# Fitting a nanobody to a DUF2249 protein

A histidine, able both to pack against side chains and to form hydrogen bonds, marks this site on a DUF2249 domain-containing protein from Pseudomonadota. It sits on a helix beside leucines, a valine and an arginine.

Target sequence: MGVEPKRWRDAQGEHIDVRGLPPPQPLVAILRLVHEVQDDDGVVIVHHDRDPLLLYPQLAEIGWRAERLEADADTVLLRLERDP

Starting nanobody (VHH): QVQLQESGGGLVQAGGSLRLSCAASGFISNIIFMGWYRQAPGKEREFVAAIFGGDGKEYADSVKGRFTISRDNAKNTVYLQMNSLKPEDTAVYYCAALVLRRGGFFQYWGQGTQVTVSS

Predicted starting complex, target first:
């Protein structure tokens, strides 16, 4: 039984907050959510407490990309979407 | 399916070293990471270390500087070198793999290998 990250949906997309989770839980949760997205234009918004360097190659392997968004100093905010 | 086989556990005195091995077999394409978890009696299973496809590595804070994860791609085997062992490291160590399959990401587990560190 593990800690589930907080998720919510709004106009920006499907949010997932993985701050405070020990590795590898943030990576696993993000990849599972990304895989669940069925819409071709679906968006995932990640709230992270560090730059997840190991995530980016994994996203590329499954045809997704990430853009870093402006955020508070204690948050790395990422917008994930499928590559065109 | 993926099968994971651990080896290298045993009894060692505090301050000693052990090297665990985890060999992966079966349908081993699309493994995202391989790594180690451990479970002491009466405690929850906890993350120890993992190695990813690009040779990125993650460690639990409690083992940083003492444990080193590595991989031999020719043998599909991951190793955990455990140095400066403490009685608190006593646990069953499980190899784990995260695999991308149709239907999502699935985690596979080995059977576990006992590590006992005596004072």
């Amino acid at each position: 039984m593990g800690v589930e990250p907080k998720r919510w949906r709004d106009a920006q997309g499907e949010h997932i907050d993985v701050r405070g989770l020990p590795p590898p839980q943030p990576l696993v949760a993000i990849l599972r959510l990304v895989h669940e997205v069925q819409d071709d234009d679906g968006v995932v918004i990640v709230h992270h407490d560090r730059d997840p360097l190991l995530l980016y190659p994994q996203l590329a392997e499954i045809g997704w990309r990430a853009e870093r968004l402006e955020a508070d100093a204690d948050t790395v905010l990422l917008r994930l979407e499928r590559d065109p | 399916q993926v099968q994971l086989q651990e080896s290298g556990g045993g009894l060692v005195q505090a301050g000693g070293s052990l090297r665990l091995s985890c060999a992966a077999s079966g349908f081993i394409s699309n493994i995202i990471f391989m790594g180690w978890y451990r479970q002491a009696p009466g405690k929850e299973r906890e993350f120890v270390a993992a190695i990813f496809g690009g040779d990125g590595k993650e460690y639990a804070d409690s083992v940083k500087g003492r444990f080193t994860i590595s991989r031999d791609n020719a043998k599909n085997t991951v190793y955990l070198q455990m140095n400066s062992l403490k009685p608190e490291d006593t646990a069953v160590y499980y190899c784990a793999a995260l695999v991308l399959r149709r239907g999502g990401f699935f985690q596979y587990w080995g059977q576990g290998t006992q590590v006992t560190v005596s004072s």

All structures and binding effects were computed with a model, and none was measured. Numbering runs sequentially along each chain and follows no antibody scheme. Every swap was made in the binder and compared with the reference, meaning the best design so far.

## CDR2 and CDR3 along the target helices

Round 1 tried G53R/G103R, in CDR2 and CDR3 respectively. The starting design had no reliable pose, so neither glycine had assignable contacts. The pair gave a predicted gain and became the reference. R53 formed hydrogen bonds with target Q58, one through the backbone, and lay against target E61, while R103 only grazed target H35. The contacts suggest that R53 mattered more, but neither swap was tested alone.

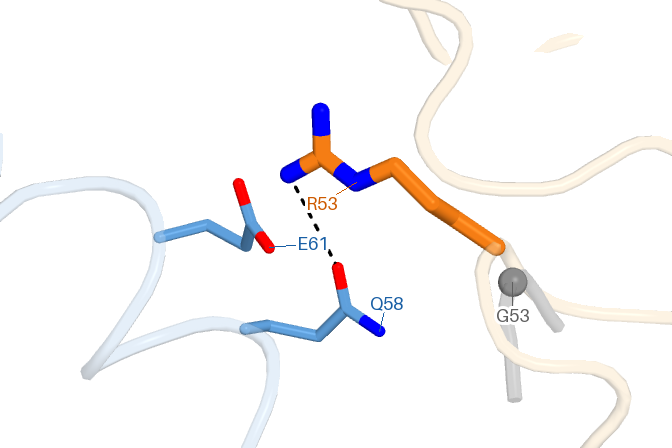
G53R beside target Q58 and E61, with the old residue gray, the new one orange and the target's residues blue. Dashes in these pictures mark polar contacts in a single prediction; only those that persist from model to model count as bonds in the text.

In round 2, L100F/R102N changed CDR3, where L100 brushed target H35 and I62 and R102 had a backbone hydrogen bond to that histidine. The variant scored below the reference. F100 packed against both target residues, but N102 made only faint contact with H35. The missing hydrogen bond may have outweighed the added packing.

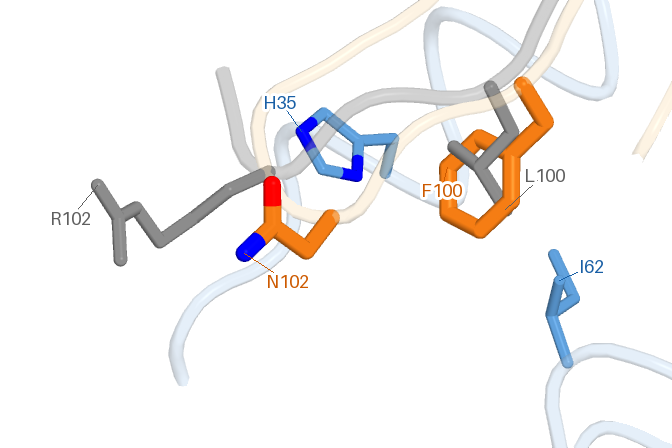
L100F/R102N with target H35 and I62.

Round 3 put F52L/K57V into CDR2. F52 had rested on target L27 and L54, with K57 just reaching L54. The calculation disfavored the pair, and the binder could no longer be placed with confidence. Leucine may have covered those hydrophobic side chains less well than a ring, although K57V could also have been responsible.

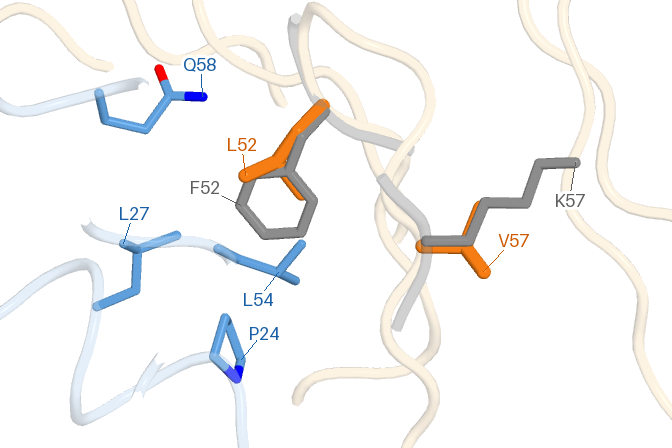
F52L/K57V with target P24, L27, L54 and Q58.

## CDR3 near target R32

Round 4 combined F105S/Q107D. F105 had lain across target L31, R32 and H35, with a backbone hydrogen bond to R32, whereas Q107 had no consistent partner. The result was a large predicted gain, and both swaps were kept.

S105 hydrogen-bonded to target R32. D107 formed a salt bridge with that arginine, packed against target M1 and hydrogen-bonded to its backbone. Binder F33 and Y37 also reached M1, and binder I32 moved from target Q58 to L31, while CDR2 gave up some contact with target L54 and Q58. A small hydroxyl and a carboxylate plausibly suited the positively charged arginine, though their separate shares are unknown.

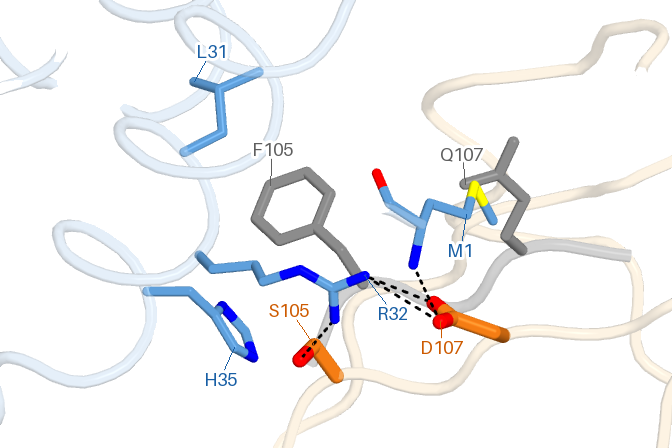
F105S/Q107D with target M1, L31, R32 and H35.

## The patch around target L27 and V28

Round 5 introduced F52I/E58M/L98N. In the reference, F52 contacted target L27 and V28, E58 met target P23 and L54, and L98 touched target M1 and V28. This design scored far below the reference and had no dependable pose. Removing a ring and making a hydrophobic position polar probably undermined the packing, but no single swap can be blamed.

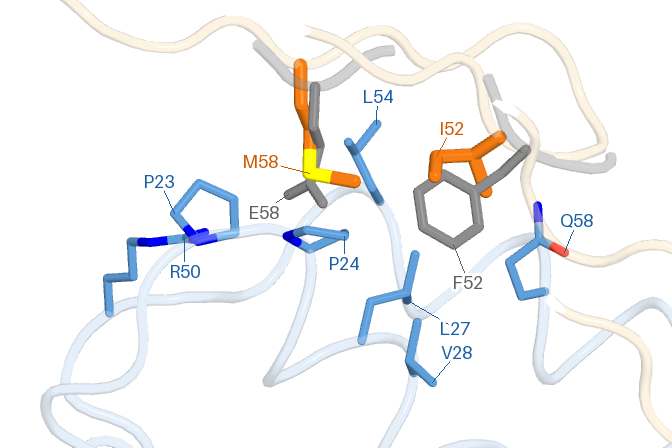
E58M and F52I with target P23, P24, L27, V28, R50, L54 and Q58.

Round 6, F52P/R53S, replaced the same ring along with the arginine that met target E61 and made a backbone hydrogen bond to target Q58. It was predicted to impair binding severely. P52 packed against target L27 and Q58, and both S53 and binder I32 hydrogen-bonded to Q58. The shorter side chains no longer packed against target V28 or E61, and proline may also have constrained the loop.

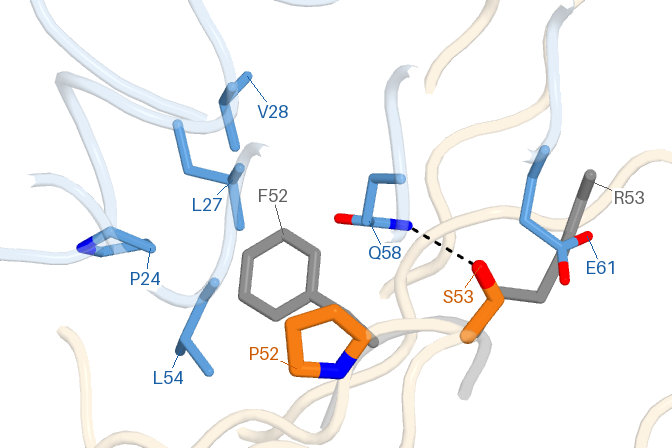
F52P/R53S with target P24, L27, V28, L54, Q58 and E61.

Round 7 tested L98T/G104I. L98 had sat against target M1 and V28, and G104 lightly touched target H35. A large predicted loss followed. T98 only skimmed target M1, V28 and R32, I104 found no steady partner, and binder R101 lost its backbone hydrogen bond to target H35. Despite new packing elsewhere in CDR3, thinner hydrophobic cover or the loss of a flexible glycine could explain this.

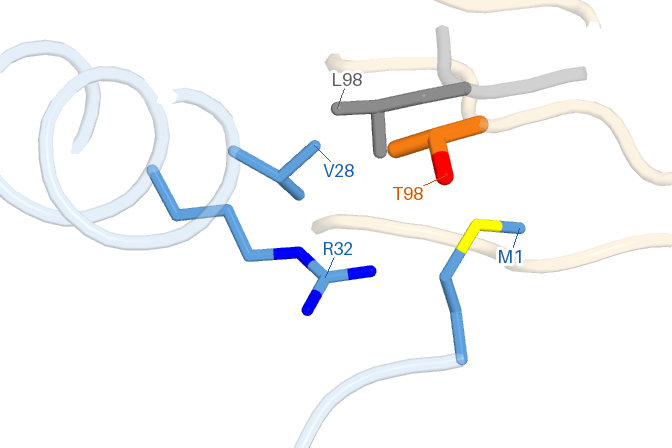
L98T with target M1, V28 and R32.

## The target's L31 to H35 stretch and proline loop

In round 8, I32Q/S105Q replaced a CDR1 isoleucine lying on target L31 and the serine bonded to target R32. The variant was a poorer predicted binder. Both glutamines kept those contacts, and binder Q32 added a hydrogen bond to target Q58. However, binder R101 lost its bond to target H35, and binder R102, now bonded to the backbone of target V37, came close to target R82. That lost bond and the charge repulsion are plausible costs.

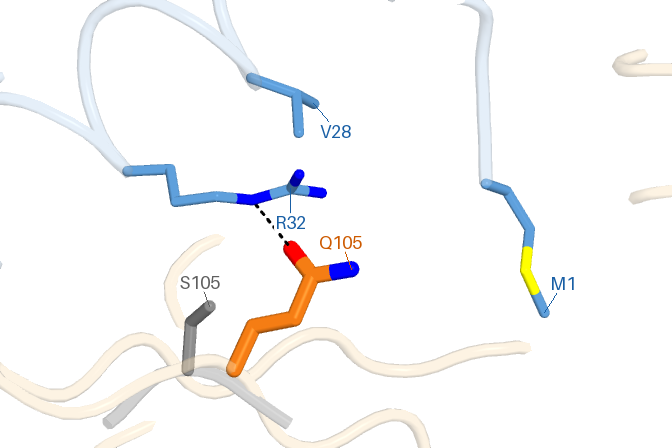
S105Q with target M1, V28 and R32.

Round 9 made E58D/S105R, shortening the glutamate on target P23 and L54 and enlarging the serine at target R32. The calculation strongly disfavored it. D58 barely reached target P23, P24 and L54, and R105 merely grazed target H35. Binder F33 and D107 stopped packing against target M1, and binder R102 again neared target R82. Aspartate may have been too short, and arginine was probably a poor neighbor for target R32.

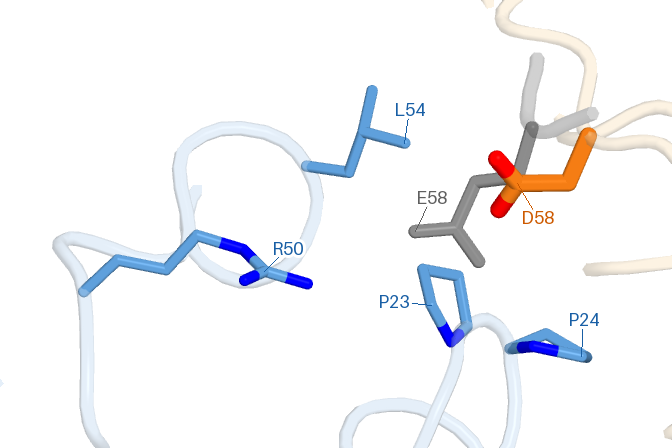
E58D with target P23, P24, R50 and L54.

Round 10 tried L100F alone, at a leucine that by then packed against target H35. It was predicted to improve binding and was carried forward. The ring spanned target L31, R32 and H35, and binder G104 gained a backbone hydrogen bond to H35. The broader coverage apparently outweighed binder I32 leaving target L31 and binder W109 leaving target M1. The contrast with round 2 could reflect either R102N or the intervening F105S/Q107D.

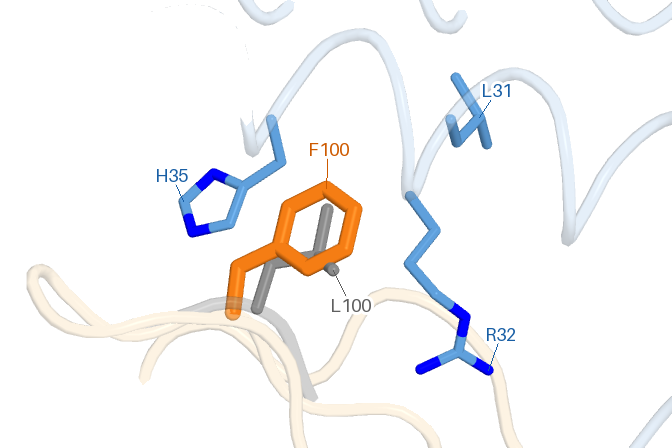
L100F with target L31, R32 and H35.

Round 11 paired E58Y/A97V. E58 still lay on target P23 and L54, and A97 was at the fringe of target M1. The pair came out as a predicted loss. Y58 kept its predecessor's contacts and added target P24 and L27, binder F52 also reached P24, and V97 remained peripheral. These contacts do not explain the result.

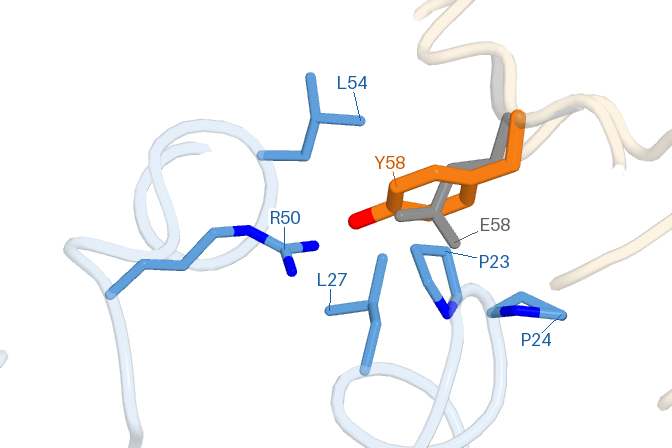
E58Y with target P23, P24, L27, R50 and L54.

## Ring positions across the three CDRs

Round 12, F33P/F52G, replaced the CDR1 ring on target M1, P24 and V28 and the CDR2 ring on target L27 and V28. This made a much poorer predicted binder, with no trustworthy pose. Lost hydrophobic surface is a likely cause, and proline and glycine may also have altered the backbone.

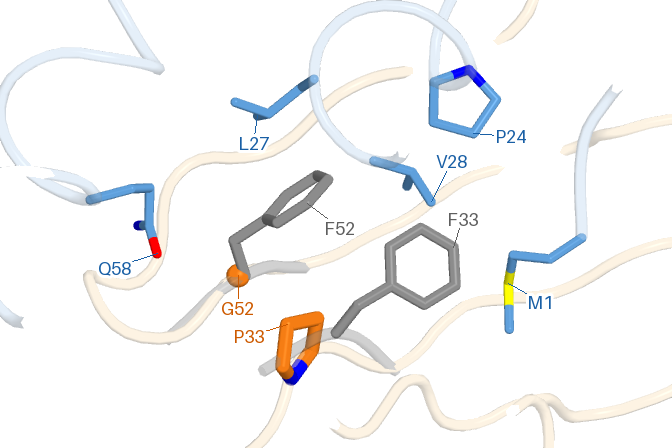
F33P/F52G laid onto the earlier design's pose, with target M1, P24, L27, V28 and Q58.

Round 13 brought F52Y/R101V, changing the ring on target L27 and V28 and an arginine with a backbone hydrogen bond to target H35. It scored below the reference. V101 kept the bond, which needs no particular side chain, and Y52 met target L27, L54 and Q58. Binder F100 moved from target L31 to V34 and I62, F33 left target M1, and E58 left target P23. That rearrangement may have cost more than it returned.

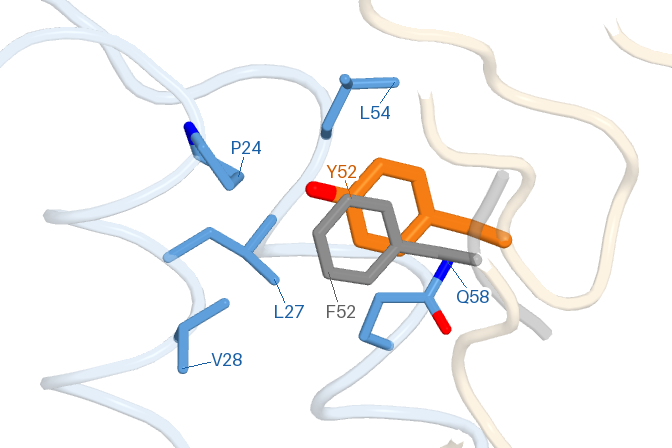
F52Y with target P24, L27, V28, L54 and Q58.

In round 14, R53K/F100D altered the arginine bonded to target Q58 and the ring covering target L31, R32 and H35. The predicted loss was large. K53 preserved the backbone bond, but D100 engaged only H35, through packing and a hydrogen bond. Other contacts shifted, and binder R101 lost its bond to that histidine. A short, charged side chain near target L31 seems the likelier problem, though it was not isolated.

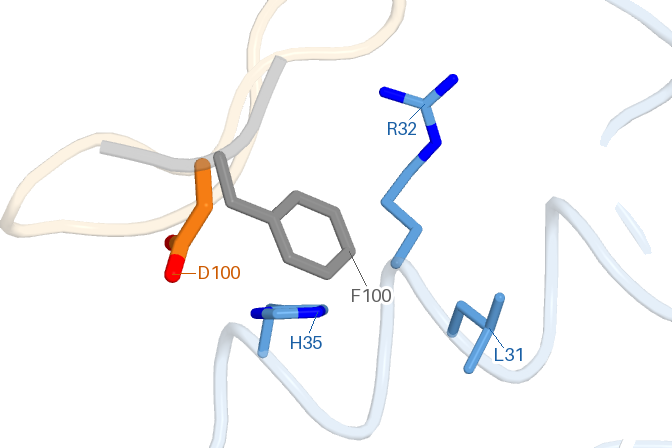
F100D with target L31, R32 and H35.

Round 15 tested F33M/F52Y/R101V, repeating round 13 with an extra swap at the ring on target M1, P24 and V28. The calculation favored it, making it the new reference. M33 lightly touched target M1 and V28, Y52 sat on target L27, and V101 kept its backbone bond. Binder L98 gained packing against target V28, as it had in round 13, and W109 returned to target M1.

F33M was the only difference from round 13, so it earns the credit in this background. Flexible methionine may have left room for its neighbors to settle, even though it made less contact itself.

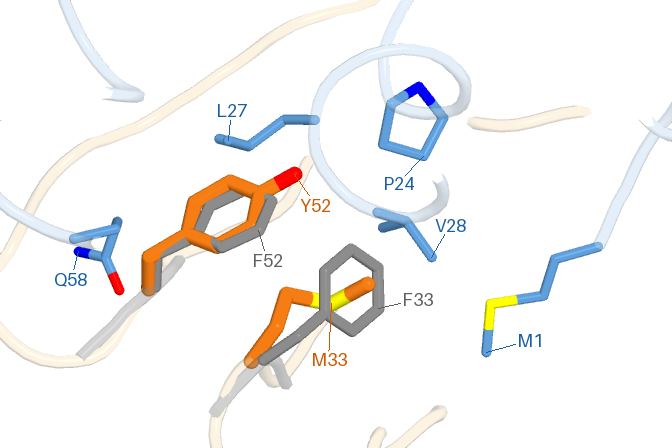
F52Y and F33M with target M1, P24, L27, V28 and Q58.

Round 16 made Y52R/R102G, where Y52 rested on target L27 and R102 brushed target H35. The variant scored far below the reference and could not be placed reliably. A charge facing leucine is a plausible cause, as is a loosening of CDR3 by glycine.

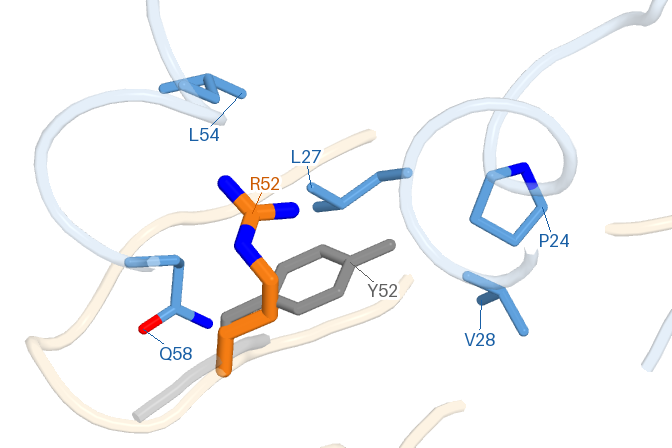
Y52R with target P24, L27, V28, L54 and Q58.

## The whole interface

The best design came from round 15 and carried F33M/F52Y/G53R/L100F/R101V/G103R/F105S/Q107D. It scored far above the start, with a confidently predicted interface.

Final sequence: QVQLQESGGGLVQAGGSLRLSCAASGFISNIIMMGWYRQAPGKEREFVAAIYRGDGKEYADSVKGRFTISRDNAKNTVYLQMNSLKPEDTAVYYCAALVFVRRGSFDYWGQGTQVTVSS

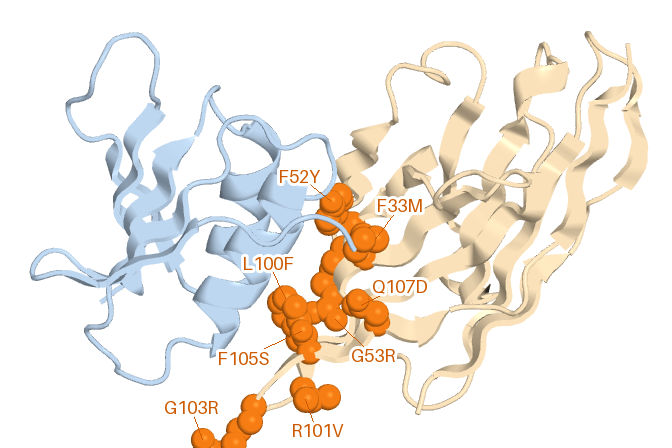
The final complex, with the target pale blue, the binder pale orange and side chains that differ from the start as orange spheres.

The predictions favor a CDR3 that combines hydrophobic packing with polar partners for target R32. That means phenylalanine at binder position 100 across target L31, R32 and H35, and leucine at 98 on target V28. It also means a small hydrogen-bonding residue at 105 and an acid at 107, both facing the arginine. Binder positions 101 and 104 make backbone hydrogen bonds to target H35, while D107 and framework W109 cover target M1.

In CDR2, they favor an aromatic at 52 on target L27, arginine at 53 beside target Q58 and E61, and glutamate at 58 against target P23 and L54. Framework F47 covers target P23 and P24, though it was never varied. Tyrosine at binder position 52 was favored only alongside M33.

The calculations argue against non-aromatic residues at binder position 52, short polar ones at 98, an acid at 100, bulk at 105 and positive charge near target R82. These warnings all come from combined swaps, so each remains an inference.